Changes to a minibinder against a DUF3108 domain-containing protein

The starting design was a 70-residue, three-helix minibinder modeled against a DUF3108 domain-containing protein from Alphaproteobacteria. Its second helix and the following loop lay across a largely hydrophobic face of the target's strands, with further contacts from the first and third helices.

Target sequence: MMRLAALTLTAILFALPASAQSWQPRDGDTLAFDVTRDGGEFGTHTVKFTRDGDTLTVKTDIALKVALGPITFFEYAHDVTERYRDGKLVWVGSRTKNEGKWKTLTAQAAEGGLNVKGDKFKGLLAGVVIPSTHWNRDEMDQPTMFSTETGEMLPMTVKDRGTESVKVGTQTIQAQRFDVDSDIDASFWYDAEGRWVKTYFETQGSKVEYRLRALPV

Starting design: EDERMKKEKKIQKKIAKKMSKKEKKELLKFLEKFLPFIEETGPSPMLGYGKDPYYIRKIKIFIEYLKENL

The two are predicted to dock like this:
Amino acid sequence: MMRLAALTLTAILFALPASAQSWQPRDGDTLAFDVTRDGGEFGTHTVKFTRDGDTLTVKTDIALKVALGPITFFEYAHDVTERYRDGKLVWVGSRTKNEGKWKTLTAQAAEGGLNVKGDKFKGLLAGVVIPSTHWNRDEMDQPTMFSTETGEMLPMTVKDRGTESVKVGTQTIQAQRFDVDSDIDASFWYDAEGRWVKTYFETQGSKVEYRLRALPV
Amino acid sequence: EDERMKKEKKIQKKIAKKMSKKEKKELLKFLEKFLPFIEETGPSPMLGYGKDPYYIRKIKIFIEYLKENL
């Protein structure tokens, strides 16, 4: 049973289109989001790109905080480095602050896939792995999302809702909306060049929005 | 209950004593909505928000205090 299922999945994955990502980030590009919860300040999600020859390095910084004066009710910090060589993911390194200590994840290209050492998964992941940093539009073409915090592969179903208007700074642009059905239902928007420009979700009666400050120029 | 929670309870009481009844009610309403949100989103691999038991305990004790001291 497991052998048959593995063979079927492998054949399907190898038949996918060869096109990687529609957006090719340039050295110095930045995606900087303000994250709000119920209209109030919640934090930031920033993605910075550097390019050196055939190597693309992507650095994501997530910082969330809810406080009242000297009382901090919630604080979360997560840093991710992704490294690509010739468009192929070769390294992921992350850290997450938990109970006053940083815990780490590493993932390294190896024969047959990506070798992961994470909090909730250690092992080899075959096939396409796209880290859950959301800048890569190709994430929306996958049946799973790779957690940069834990190493888990989370099943998801993605539905293309077509194009709609999205405000970025003082501009209004057209962006493709994707609805993701997973452990938490969320929507992601990518512009015509494939750049991540918005995220929205509602859960437990709260509305969370990721608003991009400005398009890379 | 550890020494961190004892220190936290002391800080929470000091701050709450400086708040009006209206302010305490608004904070309680906020925290009662925020707690299940963080409990739901913290373990999600999609969002990467993480879950720190320290903050969960901190919020719970403040909710209890506010309910008893409006």

All structures were computed models, and all binding outcomes were predictions from them rather than measurements. Each mutant was built on and compared with the parent sequence, meaning the best design up to that point. Changed residues are always the binder's, and the partners they touch are the target's.

Mutant 1 carried p.Tyr49Leu/p.Lys51Thr. Loop residue Tyr49 touched target Phe42, Leu64 and Phe201 and hydrogen-bonded to Tyr210, while Lys51 grazed Asn98. This binder was predicted to bind much like the parent sequence, which was retained. Leu49 kept Leu64 and Phe201, Thr51 reached Phe74, and binder Arg57 formed a salt bridge with Glu99, perhaps offsetting the lost tyrosine contacts.

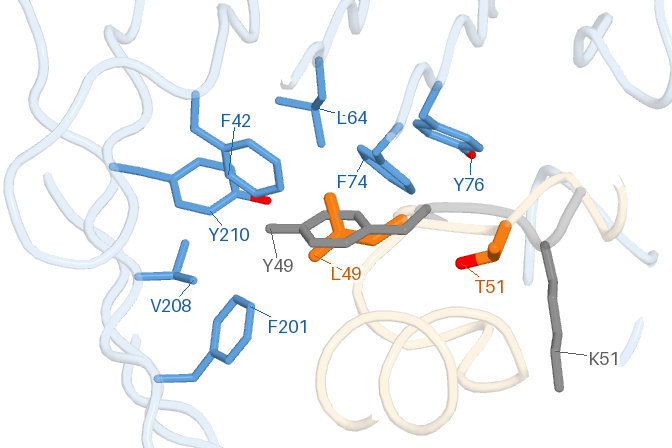
The changes p.Tyr49Leu/p.Lys51Thr, with old side chains gray, new ones orange and target residues, including Leu64, Phe74 and Phe201, blue. In every panel, a dashed line is a polar contact in that particular model; the text goes by what most predictions agree on, which may be fewer bonds.

Mutant 2 carried p.Phe34Leu/p.Pro43Arg, both in helix 2. Phe34 rested on target Arg37, Val66 and Phe74; Pro43 had no lasting partner. With these changes, the binder was predicted to grip better, and it became the parent sequence. Leu34 met Val66 and Phe73, and Arg43 brushed Asp183. Removing a helical proline may have eased backbone strain, though neither change was tested alone.

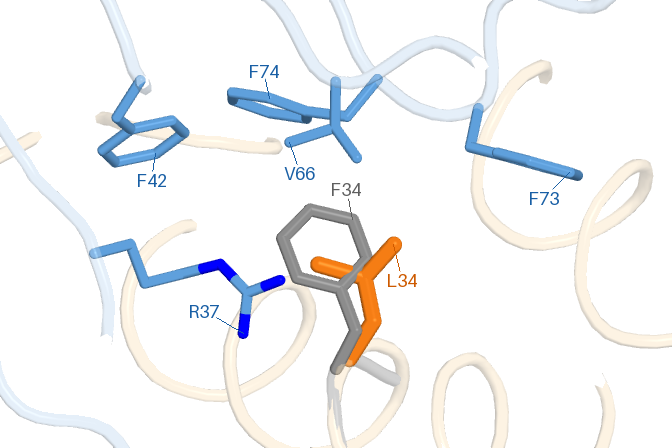
The change p.Phe34Leu beside target Arg37, Val66, Phe73 and Phe74.

Mutant 3 carried p.Leu47Met/p.Ile59Gln. Loop residue Leu47 touched target Ile184 and Phe201; Ile59, in helix 3, touched Phe73. When these changes were modeled, the complex was greatly destabilized. Met47 kept only Phe201, while Gln59 stayed against Phe73 and hydrogen-bonded to its backbone. That bond may not have repaid the cost of placing a polar amide in a hydrophobic contact.

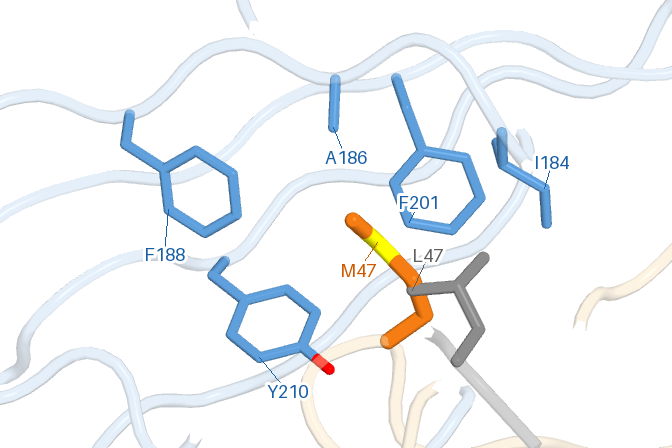
The change p.Leu47Met near target Ile184, Phe188 and Phe201.

Mutant 4 carried p.Ile38Leu/p.Pro45Gly/p.Leu47Met. Ile38, in helix 2, touched target Phe74. In the loop, Pro45 met Ser147, Glu152 and Leu154, and Leu47 met Ile184 and Phe201. The variant was a keeper, predicted to bind better, and became the parent sequence. Leu38 and Met47 preserved their partners, while Gly45 kept a backbone hydrogen bond to Ser147 and added one to Asp183. Glycine's flexibility possibly helped the loop settle.

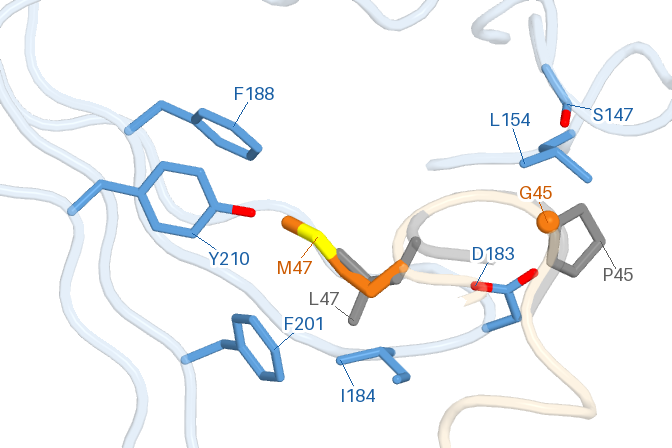
The changes p.Pro45Gly/p.Leu47Met with target Ser147, Asp183, Ile184 and Phe201.

Mutant 5 carried p.Leu38Glu/p.Met46Phe/p.Tyr49Arg/p.Asp52Glu. Leu38 touched target Phe74, Met46 touched Met145 and Ile184, Tyr49 occupied a largely aromatic pocket, and Asp52 met Asn98 and Glu99. In our computational screen, these changes were predicted to weaken binding sharply. No reliable placement of the binder emerged, plausibly because charges now occupied two hydrophobic contact positions.

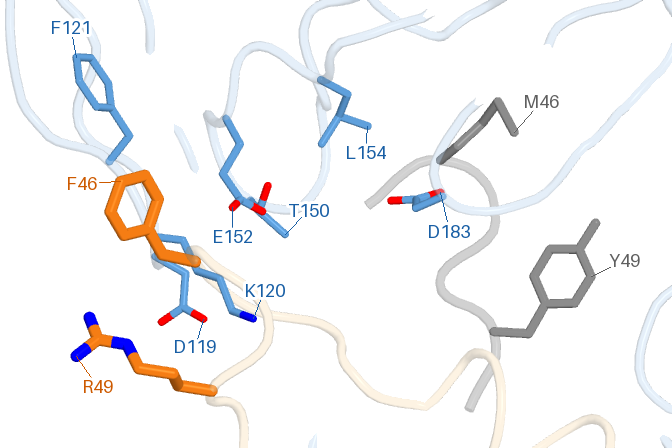
The changes p.Met46Phe/p.Tyr49Arg, overlaid on the earlier design's pose, with target Lys120, Leu154 and Asp183.

Mutant 6 carried p.Phe30Val/p.Leu31Phe/p.Leu34Ile/p.Pro53Ile. The three helix 2 residues together covered target Val66 and Phe73, and loop residue Pro53 touched Glu99. This binder was predicted to bind about as tightly as the parent sequence, which stayed. Val30 lost contact, Phe31 kept Phe73, Ile34 moved to Arg37, and Ile53 kept Glu99. This stretch seemed tolerant of hydrophobic exchanges.

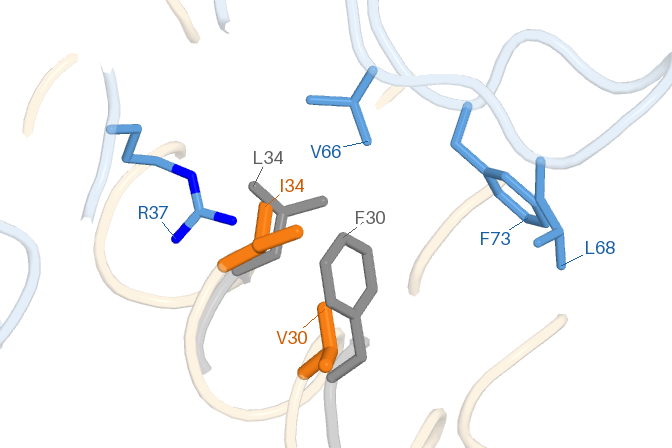
The changes p.Phe30Val/p.Leu34Ile beside target Arg37, Val66 and Phe73.

Mutant 7 carried p.Phe37Leu/p.Gly48Pro/p.Lys51His/p.Tyr55Ile. Binder Phe37 sat among target Arg37, Phe42, Phe201, Thr203, Ser206 and Val208. Gly48 grazed Tyr76 and Glu149, the Lys51 backbone bonded to Asn98, and Tyr55 covered Phe73 through Glu75. With these changes, the predicted grip was worse. His51 gained neighbors and Pro48 pressed on Glu149, but Leu37 lost Phe201 and Thr203, and Ile55 kept only Phe74. Thinner packing or a stiffened loop could have been responsible.

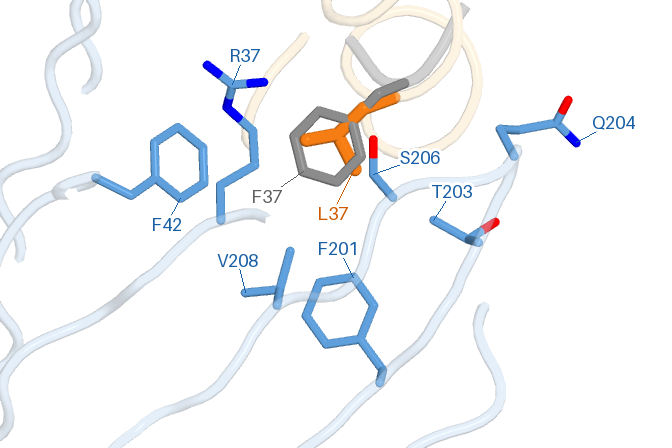
The change p.Phe37Leu among target Phe42, Phe201, Thr203 and Val208.

Mutant 8 carried p.Leu31Tyr/p.Leu38Phe/p.Lys51Leu/p.Arg57Ala. Leu31 and Leu38 touched target Phe73 and Phe74 respectively, Lys51 bonded to Asn98, and Arg57 brushed Glu99. When these changes were modeled, the complex was destabilized. Tyr31 kept Phe73 and Phe38 added Phe42 and Val66, but Leu51 lost the hydrogen bond and Ala57 made no lasting contact. The extra aromatic bulk apparently did not compensate.

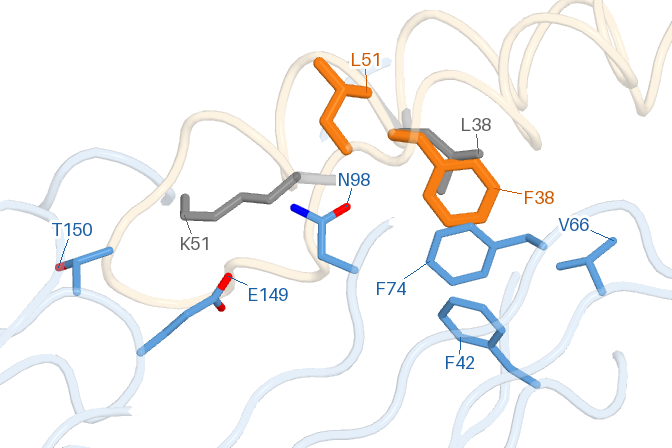
The changes p.Leu38Phe/p.Lys51Leu with target Phe42, Val66, Phe74 and Asn98.

Mutant 9 carried p.Lys33Arg/p.Gly48Leu/p.Asp52Pro/p.Phe62Gln. Lys33 formed a salt bridge with target Asp38, Gly48 skimmed Tyr76 and Glu149, Asp52 bonded to the Glu99 backbone, and Phe62, in helix 3, touched Phe73. The variant was dropped, with far worse predicted binding. Arg33 kept the bridge, Leu48 met Glu149, Pro52 moved to Phe74, and Gln62 lost contact. Loop distortion and the missing ring were both plausible causes.

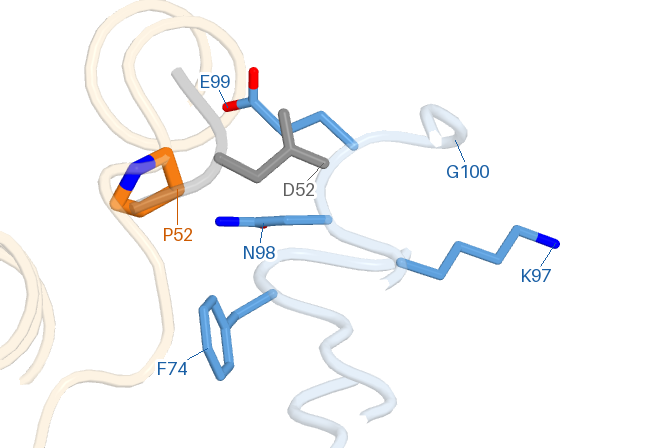
The change p.Asp52Pro near target Phe74, Asn98 and Glu99.

Mutant 10 carried p.Glu40Lys/p.Ser44Leu/p.Met47Gln/p.Asp52Glu. In helix 2, Glu40 touched target Thr203 and Gln204, and Ser44 hydrogen-bonded to Asp183. Met47 lay on Ile184 and Phe201, and Asp52 met Asn98 and Glu99. Our screen predicted weaker binding. The binder shifted, and although Lys40 formed a salt bridge with Asp183, the other three positions largely disengaged, probably outweighing it.

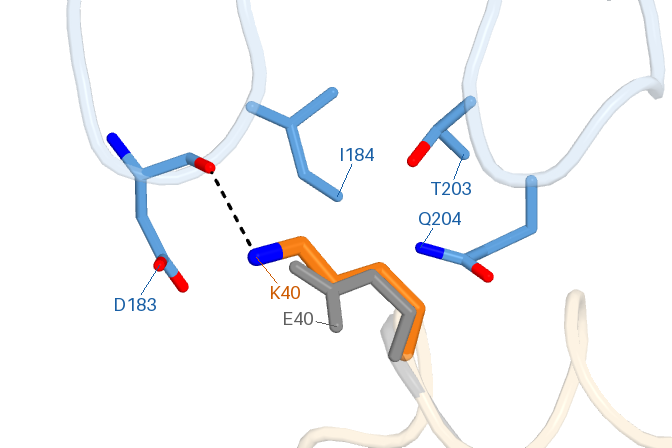
The change p.Glu40Lys beside target Asp183, Ile184, Thr203 and Gln204.

Mutant 11 carried p.Phe30Leu/p.Phe37Ile/p.Gly48Gln. Phe30 touched target Val66 and Phe73, Phe37 filled the site around Phe42 and Val208, and Gly48 grazed Tyr76 and Glu149. This binder was predicted to bind far more loosely and could not be placed with confidence. Beta-branched isoleucine may have fitted the helix poorly, or glutamine may have disturbed the loop.

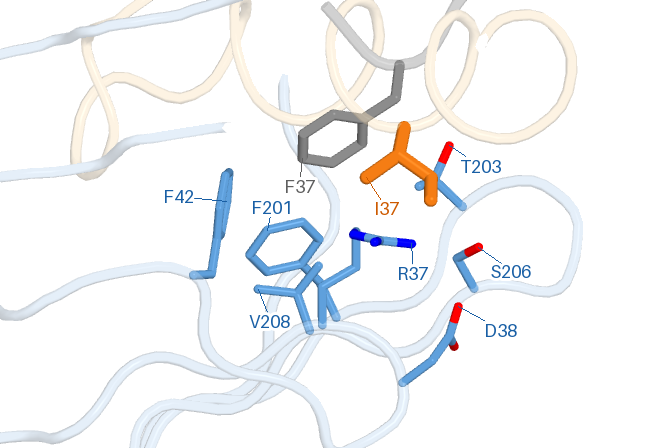
The change p.Phe37Ile with target Arg37, Phe42 and Phe201.

Mutant 12 carried p.Leu34Met/p.Phe37Ile/p.Gly45Ser. Leu34 touched target Val66, Phe37 occupied the same broad site, and the Gly45 backbone bonded to Ser147 and Asp183. With these changes, the predicted grip was much worse. Again the model gave no dependable arrangement. Suspicion fell on the shared Ile37, although both mutants also replaced a loop glycine.

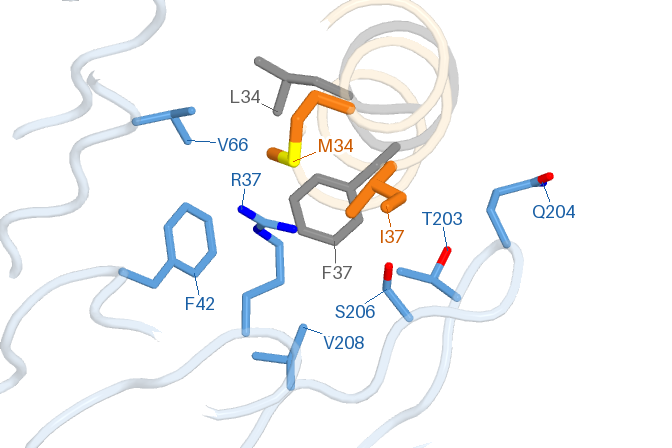
The changes p.Leu34Met/p.Phe37Ile near target Phe42, Val66 and Val208.

Mutant 13 carried p.Leu34Phe/p.Phe37Leu. Leu34 rested on target Val66, and Phe37's partners included Phe42, Phe201 and Thr203. When these changes were modeled, the complex was essentially unaffected in stability, so the parent sequence remained. Leu37 lost Phe201 and Thr203, while Phe34 added Arg37, Phe42 and Phe74. A ring one helical turn away may have compensated for the one removed.

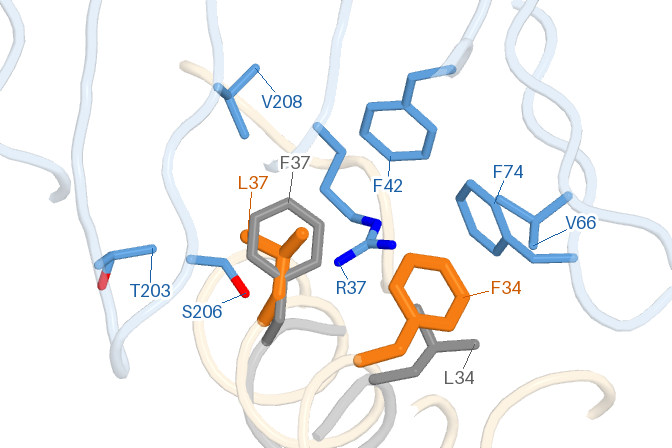
The changes p.Leu34Phe/p.Phe37Leu among target Arg37, Phe42, Val66 and Phe74.

Mutant 14 carried p.Leu31Ala/p.Gly45Glu/p.Met46Asn. Leu31 touched target Phe73, Gly45 bonded to Ser147 and Asp183, and Met46 lay on Met145 and Ile184. The variant was discarded, as predicted binding was far worse. In a shifted pose, Ala31 lost contact, Asn46 only brushed Lys120, and Glu45 paired with Lys103 but approached the like-charged Glu149. Losing hydrophobic anchors probably contributed.

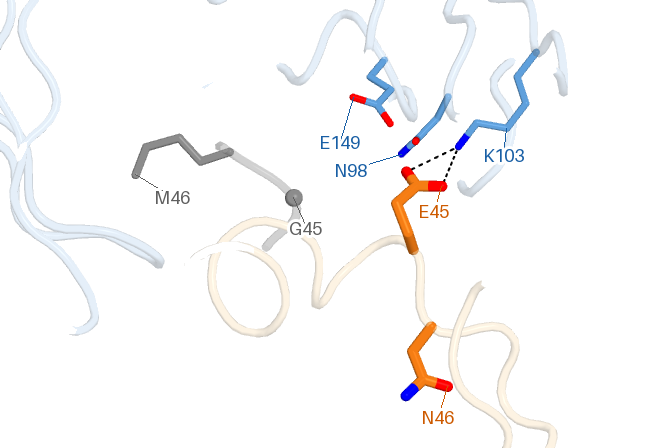
The changes p.Gly45Glu/p.Met46Asn, with the old binder overlaid on the new pose, near target Asn98, Lys103 and Glu149.

Mutant 15 carried p.Leu34Tyr/p.Leu38Val/p.Gly48Ala. Leu34 touched target Val66, Leu38 touched Phe74, and Gly48 skimmed Tyr76 and Glu149. In our screen, these changes were predicted to weaken binding greatly. Those contacts survived and Tyr34 added Arg37 and Phe74, so local packing explained little. Elsewhere, binder Phe37, Thr41 and Gly45 lost Phe201, Ile184 and Ser147 respectively, suggesting poorer overall seating.

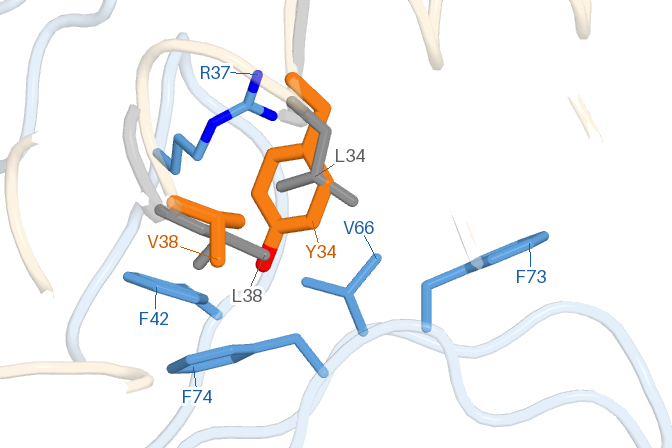
The changes p.Leu34Tyr/p.Leu38Val beside target Arg37, Val66 and Phe74.

Mutant 16 carried p.Thr41Val/p.Tyr49Phe/p.Pro53Ser/p.Tyr55Glu. Thr41, in helix 2, touched target Ile184, Tyr49 hydrogen-bonded to Tyr210 in the aromatic pocket, Pro53 touched Glu99, and Tyr55, in helix 3, covered Phe73 through Glu75. With these changes, the binder was predicted to grip better and became the parent sequence. The pose shifted: Val41 reached Phe201, Phe49 lay against Leu64, Phe74 and Tyr76, Ser53 grazed Phe74, and Glu55 bonded to the Glu75 backbone despite the nearby negative Glu99. Removing hydroxyls at positions 41 and 49 may have suited the hydrophobic face, but no change was isolated.

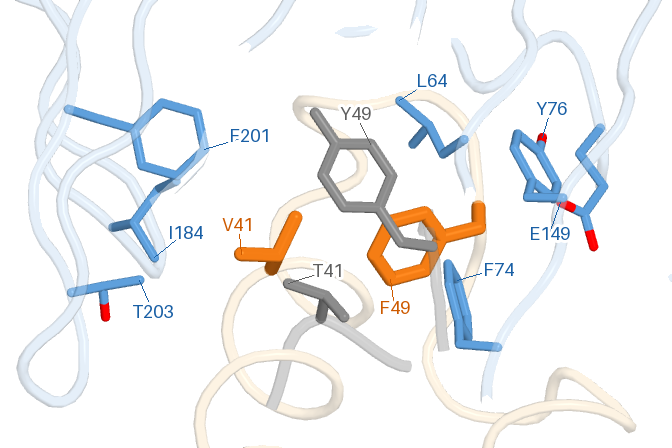
The changes p.Thr41Val/p.Tyr49Phe with target Leu64, Phe74, Tyr76 and Phe201.

Mutant 17 carried p.Gln12Met/p.Ile15Glu, both in helix 1. Gln12 had no lasting partner, and Ile15 touched target Ile71. When these changes were modeled, the complex was strongly destabilized. Met12 reached Ile71, and Glu15 lay against Pro70 and Ile71. A carboxylate on that nonpolar patch was probably costly.

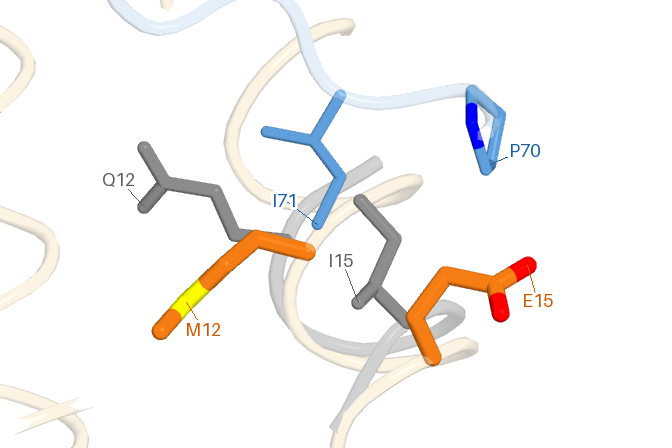
The changes p.Gln12Met/p.Ile15Glu, with the old binder overlaid on the new pose, beside target Pro70 and Ile71.

Mutant 18 carried p.Gln12Met/p.Glu39Ile, in helices 1 and 2. Neither original residue consistently touched the target. The variant was dropped for worse predicted binding. Neither new residue made lasting contact, while binder Asp52, Glu55 and Lys58 lost interactions with target Lys120, Glu75 and Glu99 respectively. Contacts at the changed positions did not explain the result.

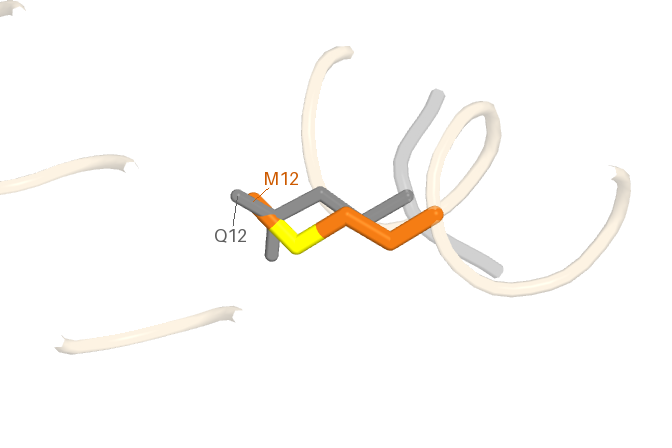
The change p.Gln12Met, with no target residue close enough to draw.

The best design was mutant 16, which combined its own changes with those of mutants 2 and 4. It had a confidently modeled interface and was predicted to bind far better than the starting design.

Final design: EDERMKKEKKIQKKIAKKMSKKEKKELLKFLEKLLPFLEEVGRSGMMGFGKDSYEIRKIKIFIEYLKENL

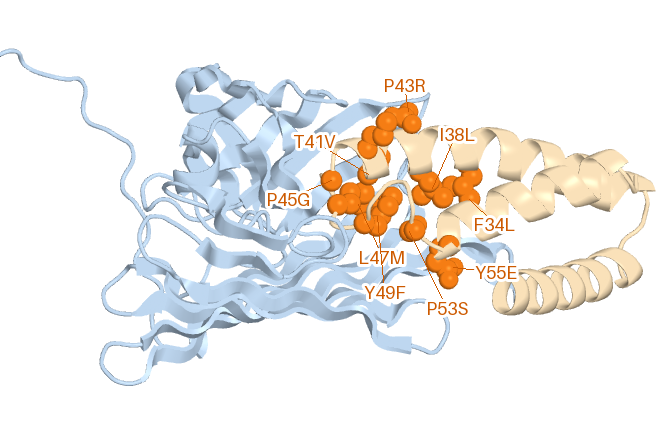
The whole final complex, with the target pale blue, the binder pale orange and side chains that differ from the start as orange spheres.

Overall, the predictions favored hydrophobic cover for the target's strands. Binder Ile15 covered target Ile71, while Leu27, Phe30, Leu31, Ile59 and Phe62 surrounded target Phe73. Leucines at binder positions 34 and 38 sufficed for target Val66 and Phe74. Binder Phe37 filled the site by target Phe42 and Val208, though leucine was tolerated there alongside Phe34, and Val41 covered target Phe201. In the binder's loop, the models favored nonpolar Met46, Met47 and Phe49, with glycines at 45 and 48. Charges sat best near charged target loops, where binder Asp52 paired with target Lys120 and binder Lys58 with target Glu99.

The predictions disfavored mutants with charged or strongly polar side chains at binder positions 15, 38, 46, 47, 49, 59 or 62, isoleucine at 37, or any tested replacement of Gly45 or Gly48. Because changes always came in groups, these preferences remained inferences.